# Tuning a minibinder for a cyanophycin synthase-like domain

The target comes from a cyanophycin synthase-like N-terminal domain-containing protein of the Telluria group: MKIIDQRFISGQNRYSNRPCLLSILELDDAAASPADVRSTAAKLKGVLGNLPRLERLINVIGPVDADAAPAGHFQLARLIQAVTLELQRLAGSEVTVGFVGALPRMPGRYRLVLPYRMERIAAAAVKAALEVVNAVRAGRIVDLAAVMAQLRAAGERRVTARAAP

The starting binder has 64 residues: MLEKLKKMSKEERKKFFRENPGAGYQVNDDIENNEELSDEEHMKKSDELIKIFFEVQELLDKEQ

Computed backbone of the complex, before any changes:
């Protein structure tokens, strides 16, 4: 899964009266099954702990009856959204809501639309959320402390001059 | 559920999302799972939902 386009959109725009980060996600051609999504969500809960937004999403995904079950690719995109929101919160940018939706006639592509407080934290959080979800799907161990250190470092970077000292 | 959200006041929406932290995911599922929507209708409904989400975020930001 990867980011294929990303844009900061200022001011009043088609999505809101406030600045937003638009990311276009491309998910793997391999269809994710409901079982794969539930397994990924359970692993994410184990890595990220008892995060309220992630826990709520897991409950919607897990206990949803078969007639209401969403497509697996979309649910992976929703996990990425949920992880991104929680990573921003943990990095000090309280962002409670966000949107992810399918791009019509573009299979496997989703738009992720997020409010933000700091551009560098928002961009780093989307990248980190993708890396976390990719890692847990691959059975790799995720070091949350290292992820958070990188996010905080991104937020602390200041642009004062381009010339090297 | 989108049409119900659109009829709520700003304070009602804020209270609704505070009391129902998964509600946005369910409304989005209703849009994404509706195979009867044209591409244009899908995008329009999604854009309306995005605007509601961002307004809720603004209201929550004012609460600190």
């Amino acid at each position: 899964m990867k980011i294929i386009d990303q844009r900061f959109i200022s001011g009043q725009n088609r999505y809101s009266n406030r600045p937003c980060l638009l990311s276009i996600l491309e998910l793997d051609d391999a269809a994710a099954s409901p079982a794969d999504v539930r397994s990924t969500a359970a692993k994410l809960k184990g890595v990220l702990g008892n995060l309220p937004r992630l826990e709520r999403l897991i409950n919607v995904i897990g206990p949803v009856d078969a007639d209401a079950a969403p497509a697996g690719h979309f649910q992976l995109a929703r996990l990425i959204q949920a992880v991104t929101l929680e990573l921003q919160r943990l990095a000090g940018s309280e962002v409670t809501v966000g949107f992810v939706g399918a791009l019509p006639r573009m299979p496997g592509r989703y738009r992720l639309v997020l409010p933000y407080r700091m551009e560098r934290i928002a961009a780093a959080a989307v990248k980190a959320a993708l890396e976390v979800v990719n890692a847990v799907r691959a059975g790799r161990i995720v070091d949350l402390a290292a992820v958070m250190a990188q996010l905080r470092a991104a937020g602390e970077r200041r642009v004062t001059a381009r010339a090297a000292p | 559920m989108l049409e119900k959200l659109k009829k709520m006041s700003k304070e009602e929406r804020k209270k609704f999302f505070r009391e129902n932290p998964g509600a946005g995911y369910q409304v989005n599922d209703d849009i994404e799972n509706n195979e009867e929507l044209s591409d244009e209708e899908h995008m329009k409904k999604s854009d309306e939902l995005i605007k509601i989400f961002f307004e809720v975020q603004e209201l929550l930001d004012k609460e600190q």

The binder's third and fourth helices cover target strands bearing Val97, Phe99 and Val113, a hydrophobic patch bordered by Arg14, Arg78, Arg105 and Arg111. All structures and binding verdicts here are computed, not measured. Each variant makes replacements in the parent, the best binder so far.

## 1. Positions 25, 47 and 58

Would Tyr25 to Ser, Asp47 to Trp and Glu58 to Trp mature affinity? No, predicted affinity erodes sharply, and no reliable pose emerges. Likely costs are Tyr25's packing against target Leu57 and Arg78, and Asp47's salt bridges to target Arg14 and Arg111.

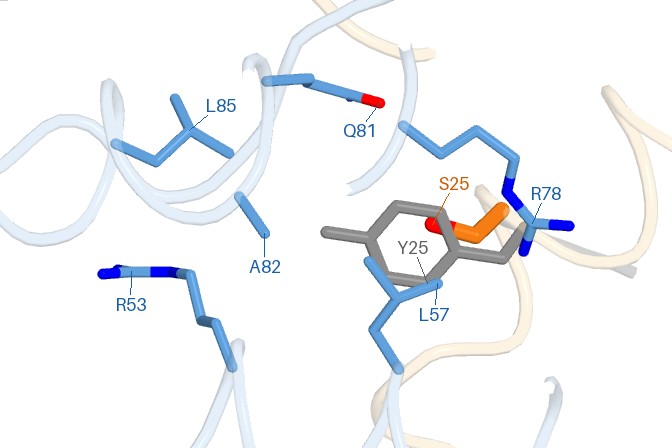
Tyr25 to Ser on the parent's pose, near target Leu57 and Arg78 (old side chain gray, new orange, target residues blue). The close-ups each come from a single predicted structure, whose polar contacts are dashed; some don't hold up in repeat predictions, and the text doesn't count them.

## 2. Positions 9, 42 and 51

Do Ser9 to Thr, His42 to Phe and Lys51 to Tyr leave binding about equal? No, the variant is predicted to bind better and becomes the parent. Phe42 keeps histidine's contact with target Pro104 and adds Ala102, which binder Glu32 stops packing against. Tyr51 rests on target Ser16, whereas lysine only grazes Arg14 and Tyr15. Thr9 makes no lasting contact, so the rings probably supply the gain.

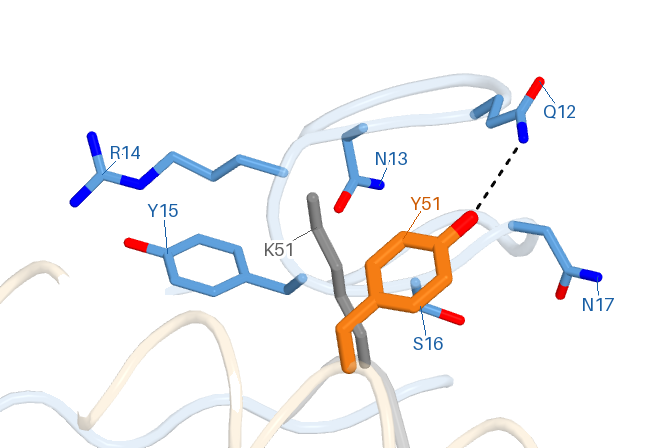
Lys51 to Tyr beside target Arg14, Tyr15 and Ser16.

## 3. Positions 26, 49 and 58

Is affinity likely to rise or fall with Gln26 to Phe, Leu49 to Ala and Glu58 to His? It is expected to fall steeply, with no dependable pose. Gln26 and Glu58 only brush the target, so shortening Leu49, which covers target Phe99, is a plausible cause.

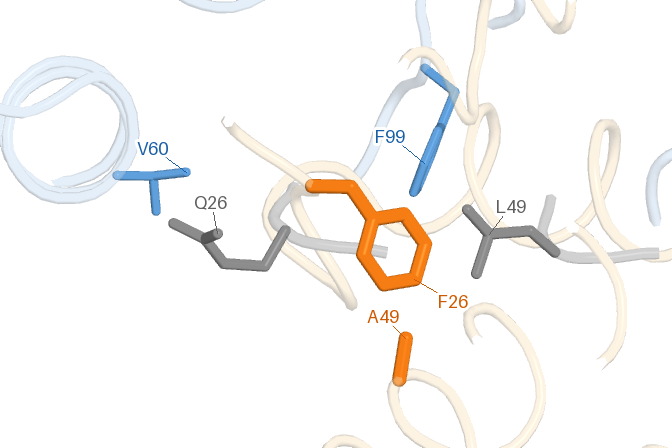
Gln26 to Phe and Leu49 to Ala on the parent's pose, with target Val60 and Phe99.

## 4. Positions 47, 51 and 57

Do Asp47 to Asn, Tyr51 to Thr and Gln57 to Ile raise, lower or preserve binding? They greatly lower predicted binding, leaving placement uncertain. Asparagine lacks the charge that pairs with target Arg14 and Arg111, and the other replacements may disturb packing at target Ser16 and Val97.

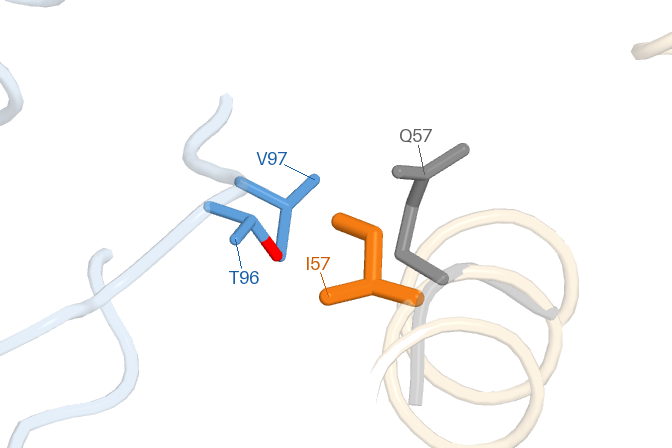
Gln57 to Ile on the parent's pose, with target Thr96 and Val97.

## 5. Positions 29, 32 and 50

Does the binder gain or lose affinity with Asp29 to Tyr, Glu32 to Gln and Ile50 to Lys? It loses heavily in the prediction and finds no convincing pose. Asp29's salt bridge to target Arg78 is removed, and lysine would put a charge where Ile50 meets target Tyr15 and Phe99.

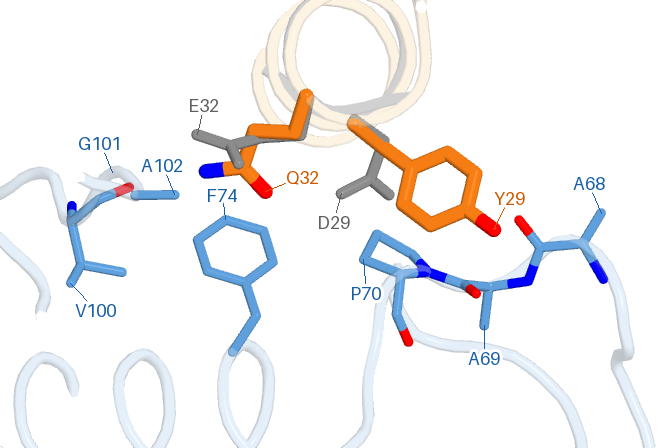
Asp29 to Tyr and Glu32 to Gln on the parent's pose, near target Phe74 and Ala102.

## 6. Positions 43, 58 and 61

Would Met43 to Glu, Glu58 to Tyr and Asp61 to Ser mature affinity? No, modelled affinity erodes severely, without a settled pose. Of the three, only Met43 packs steadily in the parent, against target Pro104 and Arg111. Glutamate may be too polar for that job.

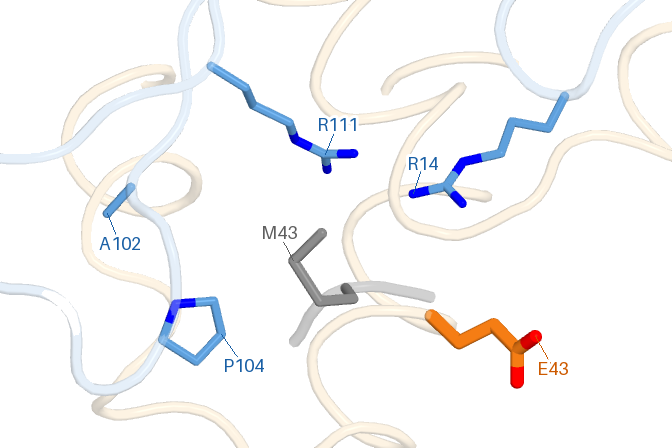
Met43 to Glu on the parent's pose, with target Pro104 and Arg111.

## 7. Positions 29, 33 and 53

Is binding about equal after Asp29 to Glu, Asn33 to Ala and Phe53 to Pro? No, it is predicted to be far worse, with no trustworthy pose. Proline removes a ring lying against target Val97 and Phe99 and probably distorts the helix. The longer acid at 29 may also fit poorly.

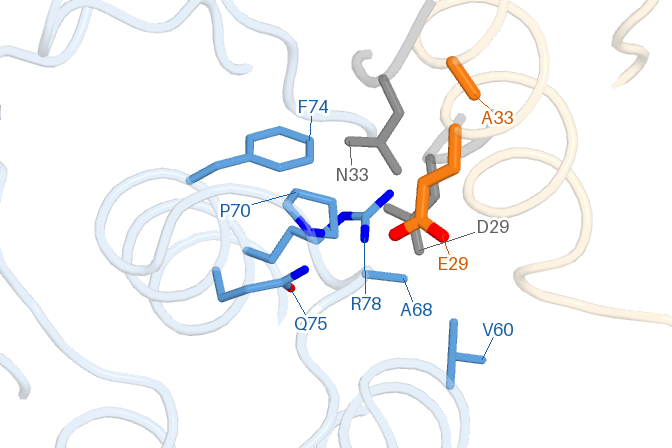
Asp29 to Glu and Asn33 to Ala on the parent's pose, near target Pro70 and Arg78.

## 8. Positions 26, 50 and 51

Is a gain or loss likely from Gln26 to Asn, Ile50 to Thr and Tyr51 to Leu? A large loss is predicted, and the pose is unresolved. Smaller, more polar threonine probably covers target Tyr15 and Phe99 poorly, while leucine may not reproduce Tyr51's contact with target Ser16.

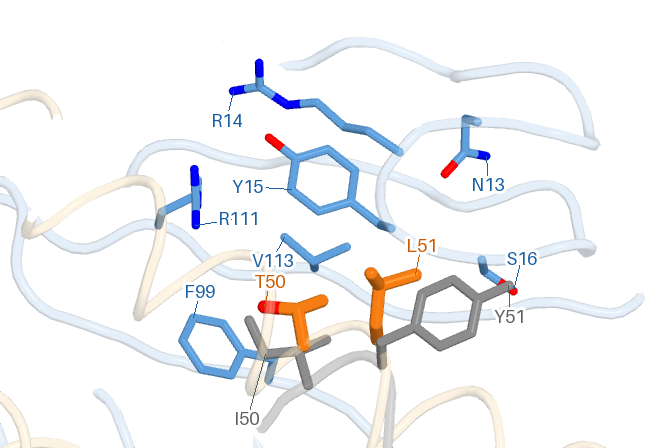
Ile50 to Thr and Tyr51 to Leu, with target Tyr15, Ser16 and Phe99.

## 9. Positions 30 and 39

Do Asp30 to Glu and Asp39 to Glu raise, lower or preserve binding? They raise predicted binding, and both carry forward. Position 30 still makes no lasting contact, and Glu39 keeps aspartate's packing and its salt bridge to target Arg105. Elsewhere, binder Ser46 gains a hydrogen bond to target Arg111, while binder Phe53 stops packing against target Phe99. These contacts do not clearly explain the gain.

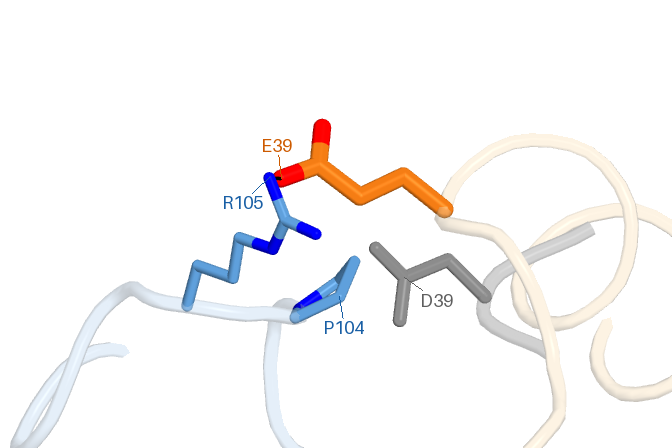
Asp39 to Glu beside target Pro104 and Arg105.

## 10. Positions 43, 46 and 61

Is affinity gained or lost with Met43 to Val, Ser46 to Ile and Asp61 to Ser? Much predicted affinity is lost, along with any reliable pose. Valine may fall short of target Pro104, isoleucine cannot keep Ser46's hydrogen bond, and serine may miss the one Asp61 now makes to target Thr96.

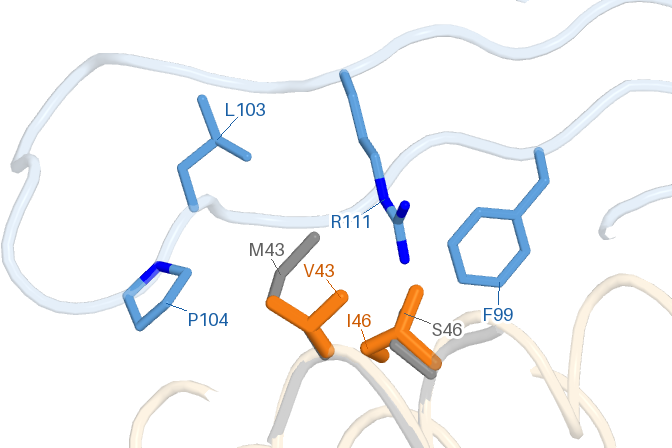
Met43 to Val and Ser46 to Ile on the parent's pose, near target Pro104 and Arg111.

## 11. Positions 14, 53 and 56

Would Lys14 to Met, Phe53 to Glu and Val56 to Thr mature affinity? Yes, predicted affinity improves, making this the parent. Glu53 only skims target Val97 and Phe99, whereas phenylalanine packs against Val97, and positions 14 and 56 make no stable contact before or after. Binder Ser46 loses its hydrogen bond and Glu39 some packing, so the contacts leave this gain unexplained.

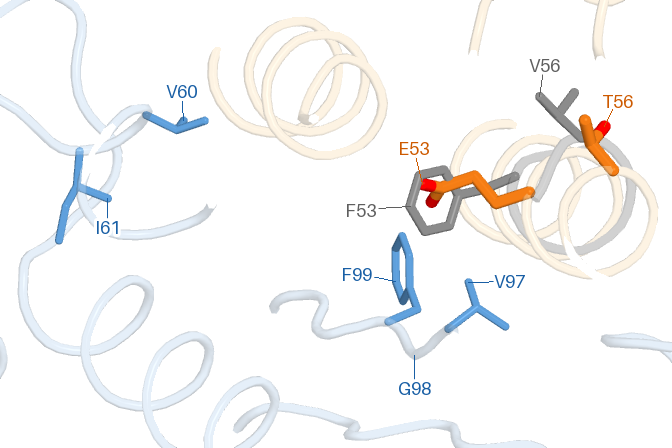
Phe53 to Glu and Val56 to Thr, with target Val97 and Phe99.

## 12. Positions 29 and 42

Does a variant with Asp29 to Glu and Phe42 to Lys roughly match the parent? No, its computed binding is far worse, with no credible pose. Lysine gives up the ring against target Ala102 and Pro104, and glutamate may misalign the salt bridge to target Arg78.

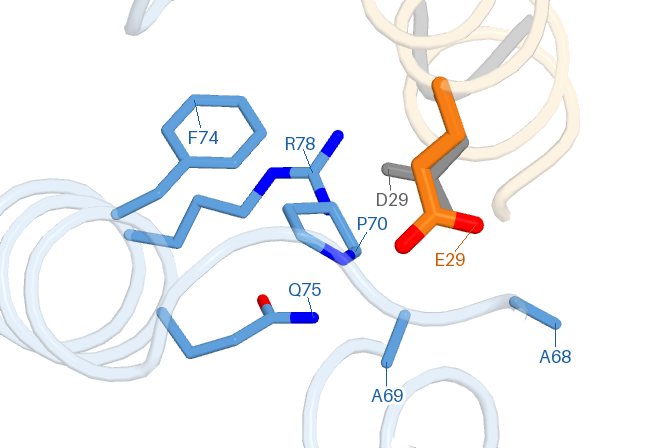
Asp29 to Glu on the parent's pose, with target Pro70 and Arg78.

## 13. Positions 25 and 33

Is affinity likely to rise or fall with Tyr25 to Leu and Asn33 to Gln? It is expected to fall. Leu25 still meets target Val60 and Arg78 but loses Leu57 and the backbone hydrogen bond to Arg78. Binder Asn28 loses its hydrogen bond to target Val100, and Leu49 leaves target Phe99, apparently outweighing contacts regained by binder Glu39 and Ser46. Position 33 gives up only faint contacts.

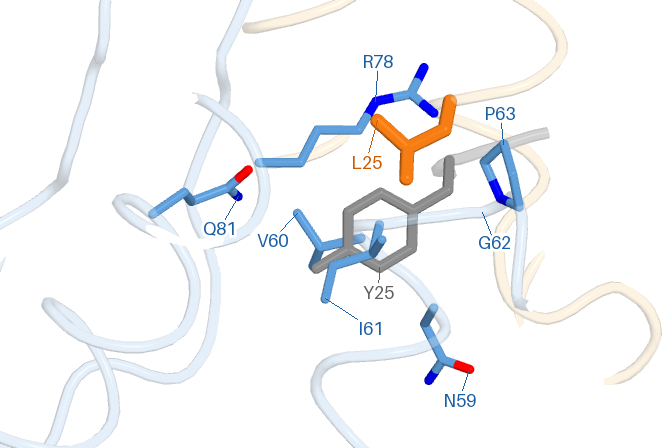
Tyr25 to Leu beside target Val60 and Arg78.

## 14. Positions 29, 47 and 57

Do Asp29 to Tyr, Asp47 to Gln and Gln57 to Leu raise, lower or preserve binding? They lower predicted binding drastically, and no clear pose remains. Removing the acids that pair with target Arg78, Arg14 and Arg111 is the likeliest reason.

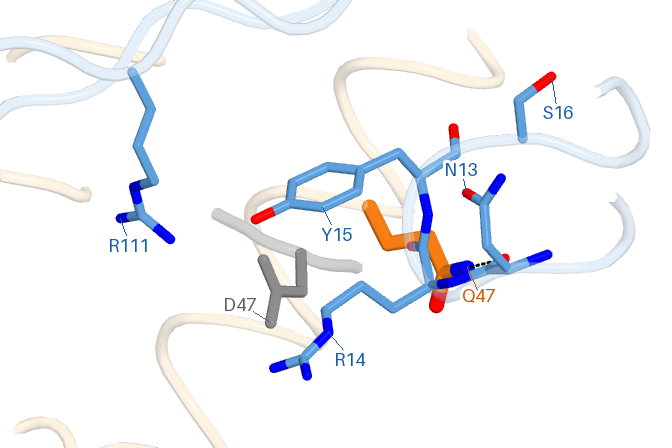
Asp47 to Gln beside target Arg14 and Arg111.

## 15. Positions 25, 50 and 51

Does the binder gain or lose affinity with Tyr25 to Asp, Ile50 to Met and Tyr51 to Val? The modelled loss is large, and the binder shifts. Asp25 now pairs with target Arg78, apparently displacing binder Asp29. Met50 extends its packing to target Val100 and Gly101, but Val51 leaves target Tyr15 and Ser16, and binder Asn28 loses its hold on target Phe99 and Val100.

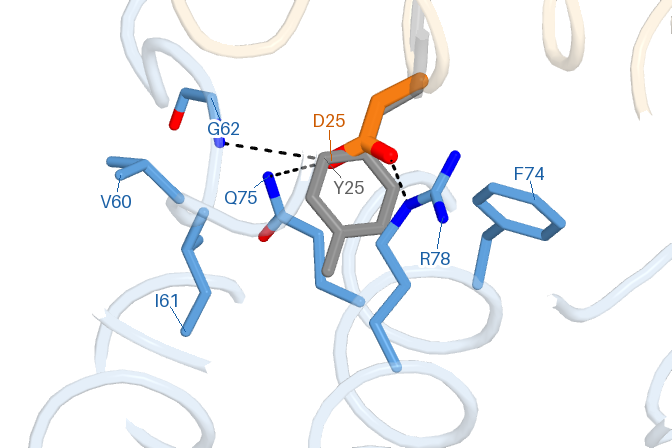
Tyr25 to Asp near target Phe74, Gln75 and Arg78, with the parent laid onto the new pose.

## 16. Positions 33, 43 and 50

Would Asn33 to Asp, Met43 to Phe and Ile50 to Asn mature affinity? No, predicted affinity erodes badly, leaving the pose in doubt. Polar asparagine probably suits target Tyr15 and Phe99 poorly, and a rigid ring may not fit where methionine bends against target Pro104 and Arg111.

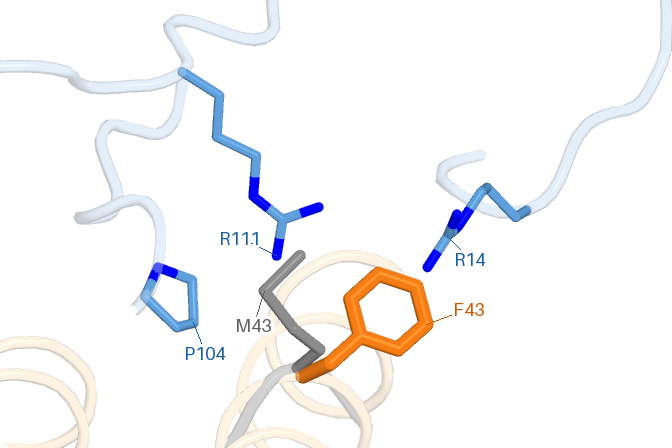
Met43 to Phe on the parent's pose, with target Pro104 and Arg111.

## 17. Positions 32, 49 and 54

Is binding about equal after Glu32 to Gln, Leu49 to Thr and Phe54 to Ala? No, it is predicted to be far weaker, with no firm placement. Phe54 nestles among target Cys20, Val97, Phe99, Val113 and Pro115, so alanine probably leaves a cavity. Thr49 may further uncover target Phe99.

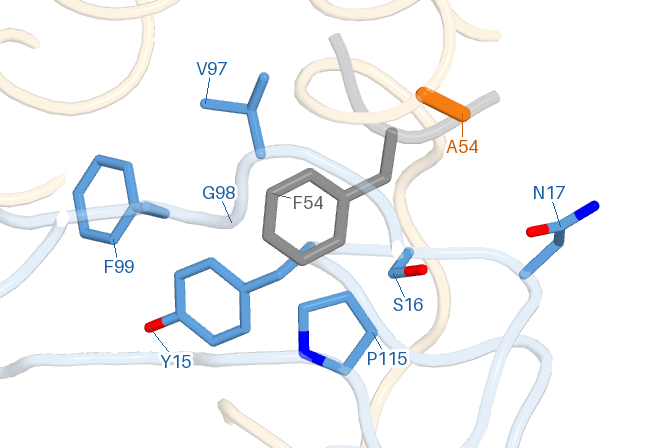
Phe54 to Ala among target Val97, Phe99 and Pro115.

## What the target favors

Variant 11 is the best design, predicted to bind far better than the start: MLEKLKKMTKEERMKFFRENPGAGYQVNDEIENNEELSEEEFMKKSDELIYIEFETQELLDKEQ

It carries the new residues Thr9, Met14, Glu30, Glu39, Phe42, Tyr51, Glu53 and Thr56.

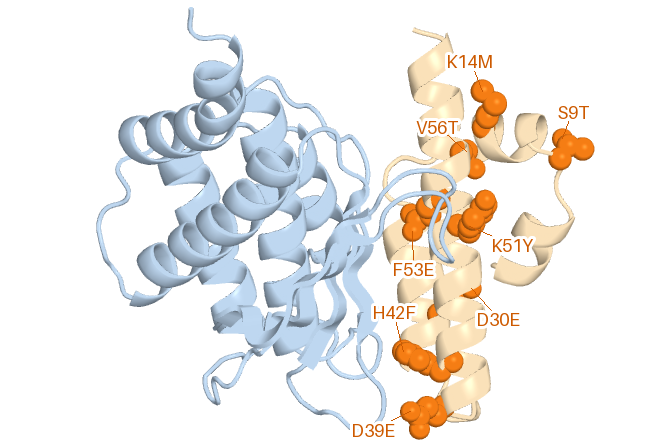
The final complex, target pale blue and binder pale orange, with side chains changed from the start as orange spheres.

Because replacements always come in groups, individual preferences are inferences. The predictions favor a hydrophobic center of binder Leu49, Ile50 and Phe54 around target Phe99, with Phe42 and Met43 against target Pro104. Around it, they favor Tyr25 against target Leu57 and Arg78, Tyr51 against target Ser16, and Asn28 and Glu32 hydrogen-bonding to the target's backbone.

They also favor binder acids facing target arginines: Asp29 for Arg78, Glu39 for Arg105, and Asp47 for Arg14 and Arg111. Position 53 need not be aromatic. The predictions argue against replacing either aspartate, shrinking Tyr25, Leu49 or Phe54, placing polar side chains at 43 or 50, and putting proline in the fourth helix.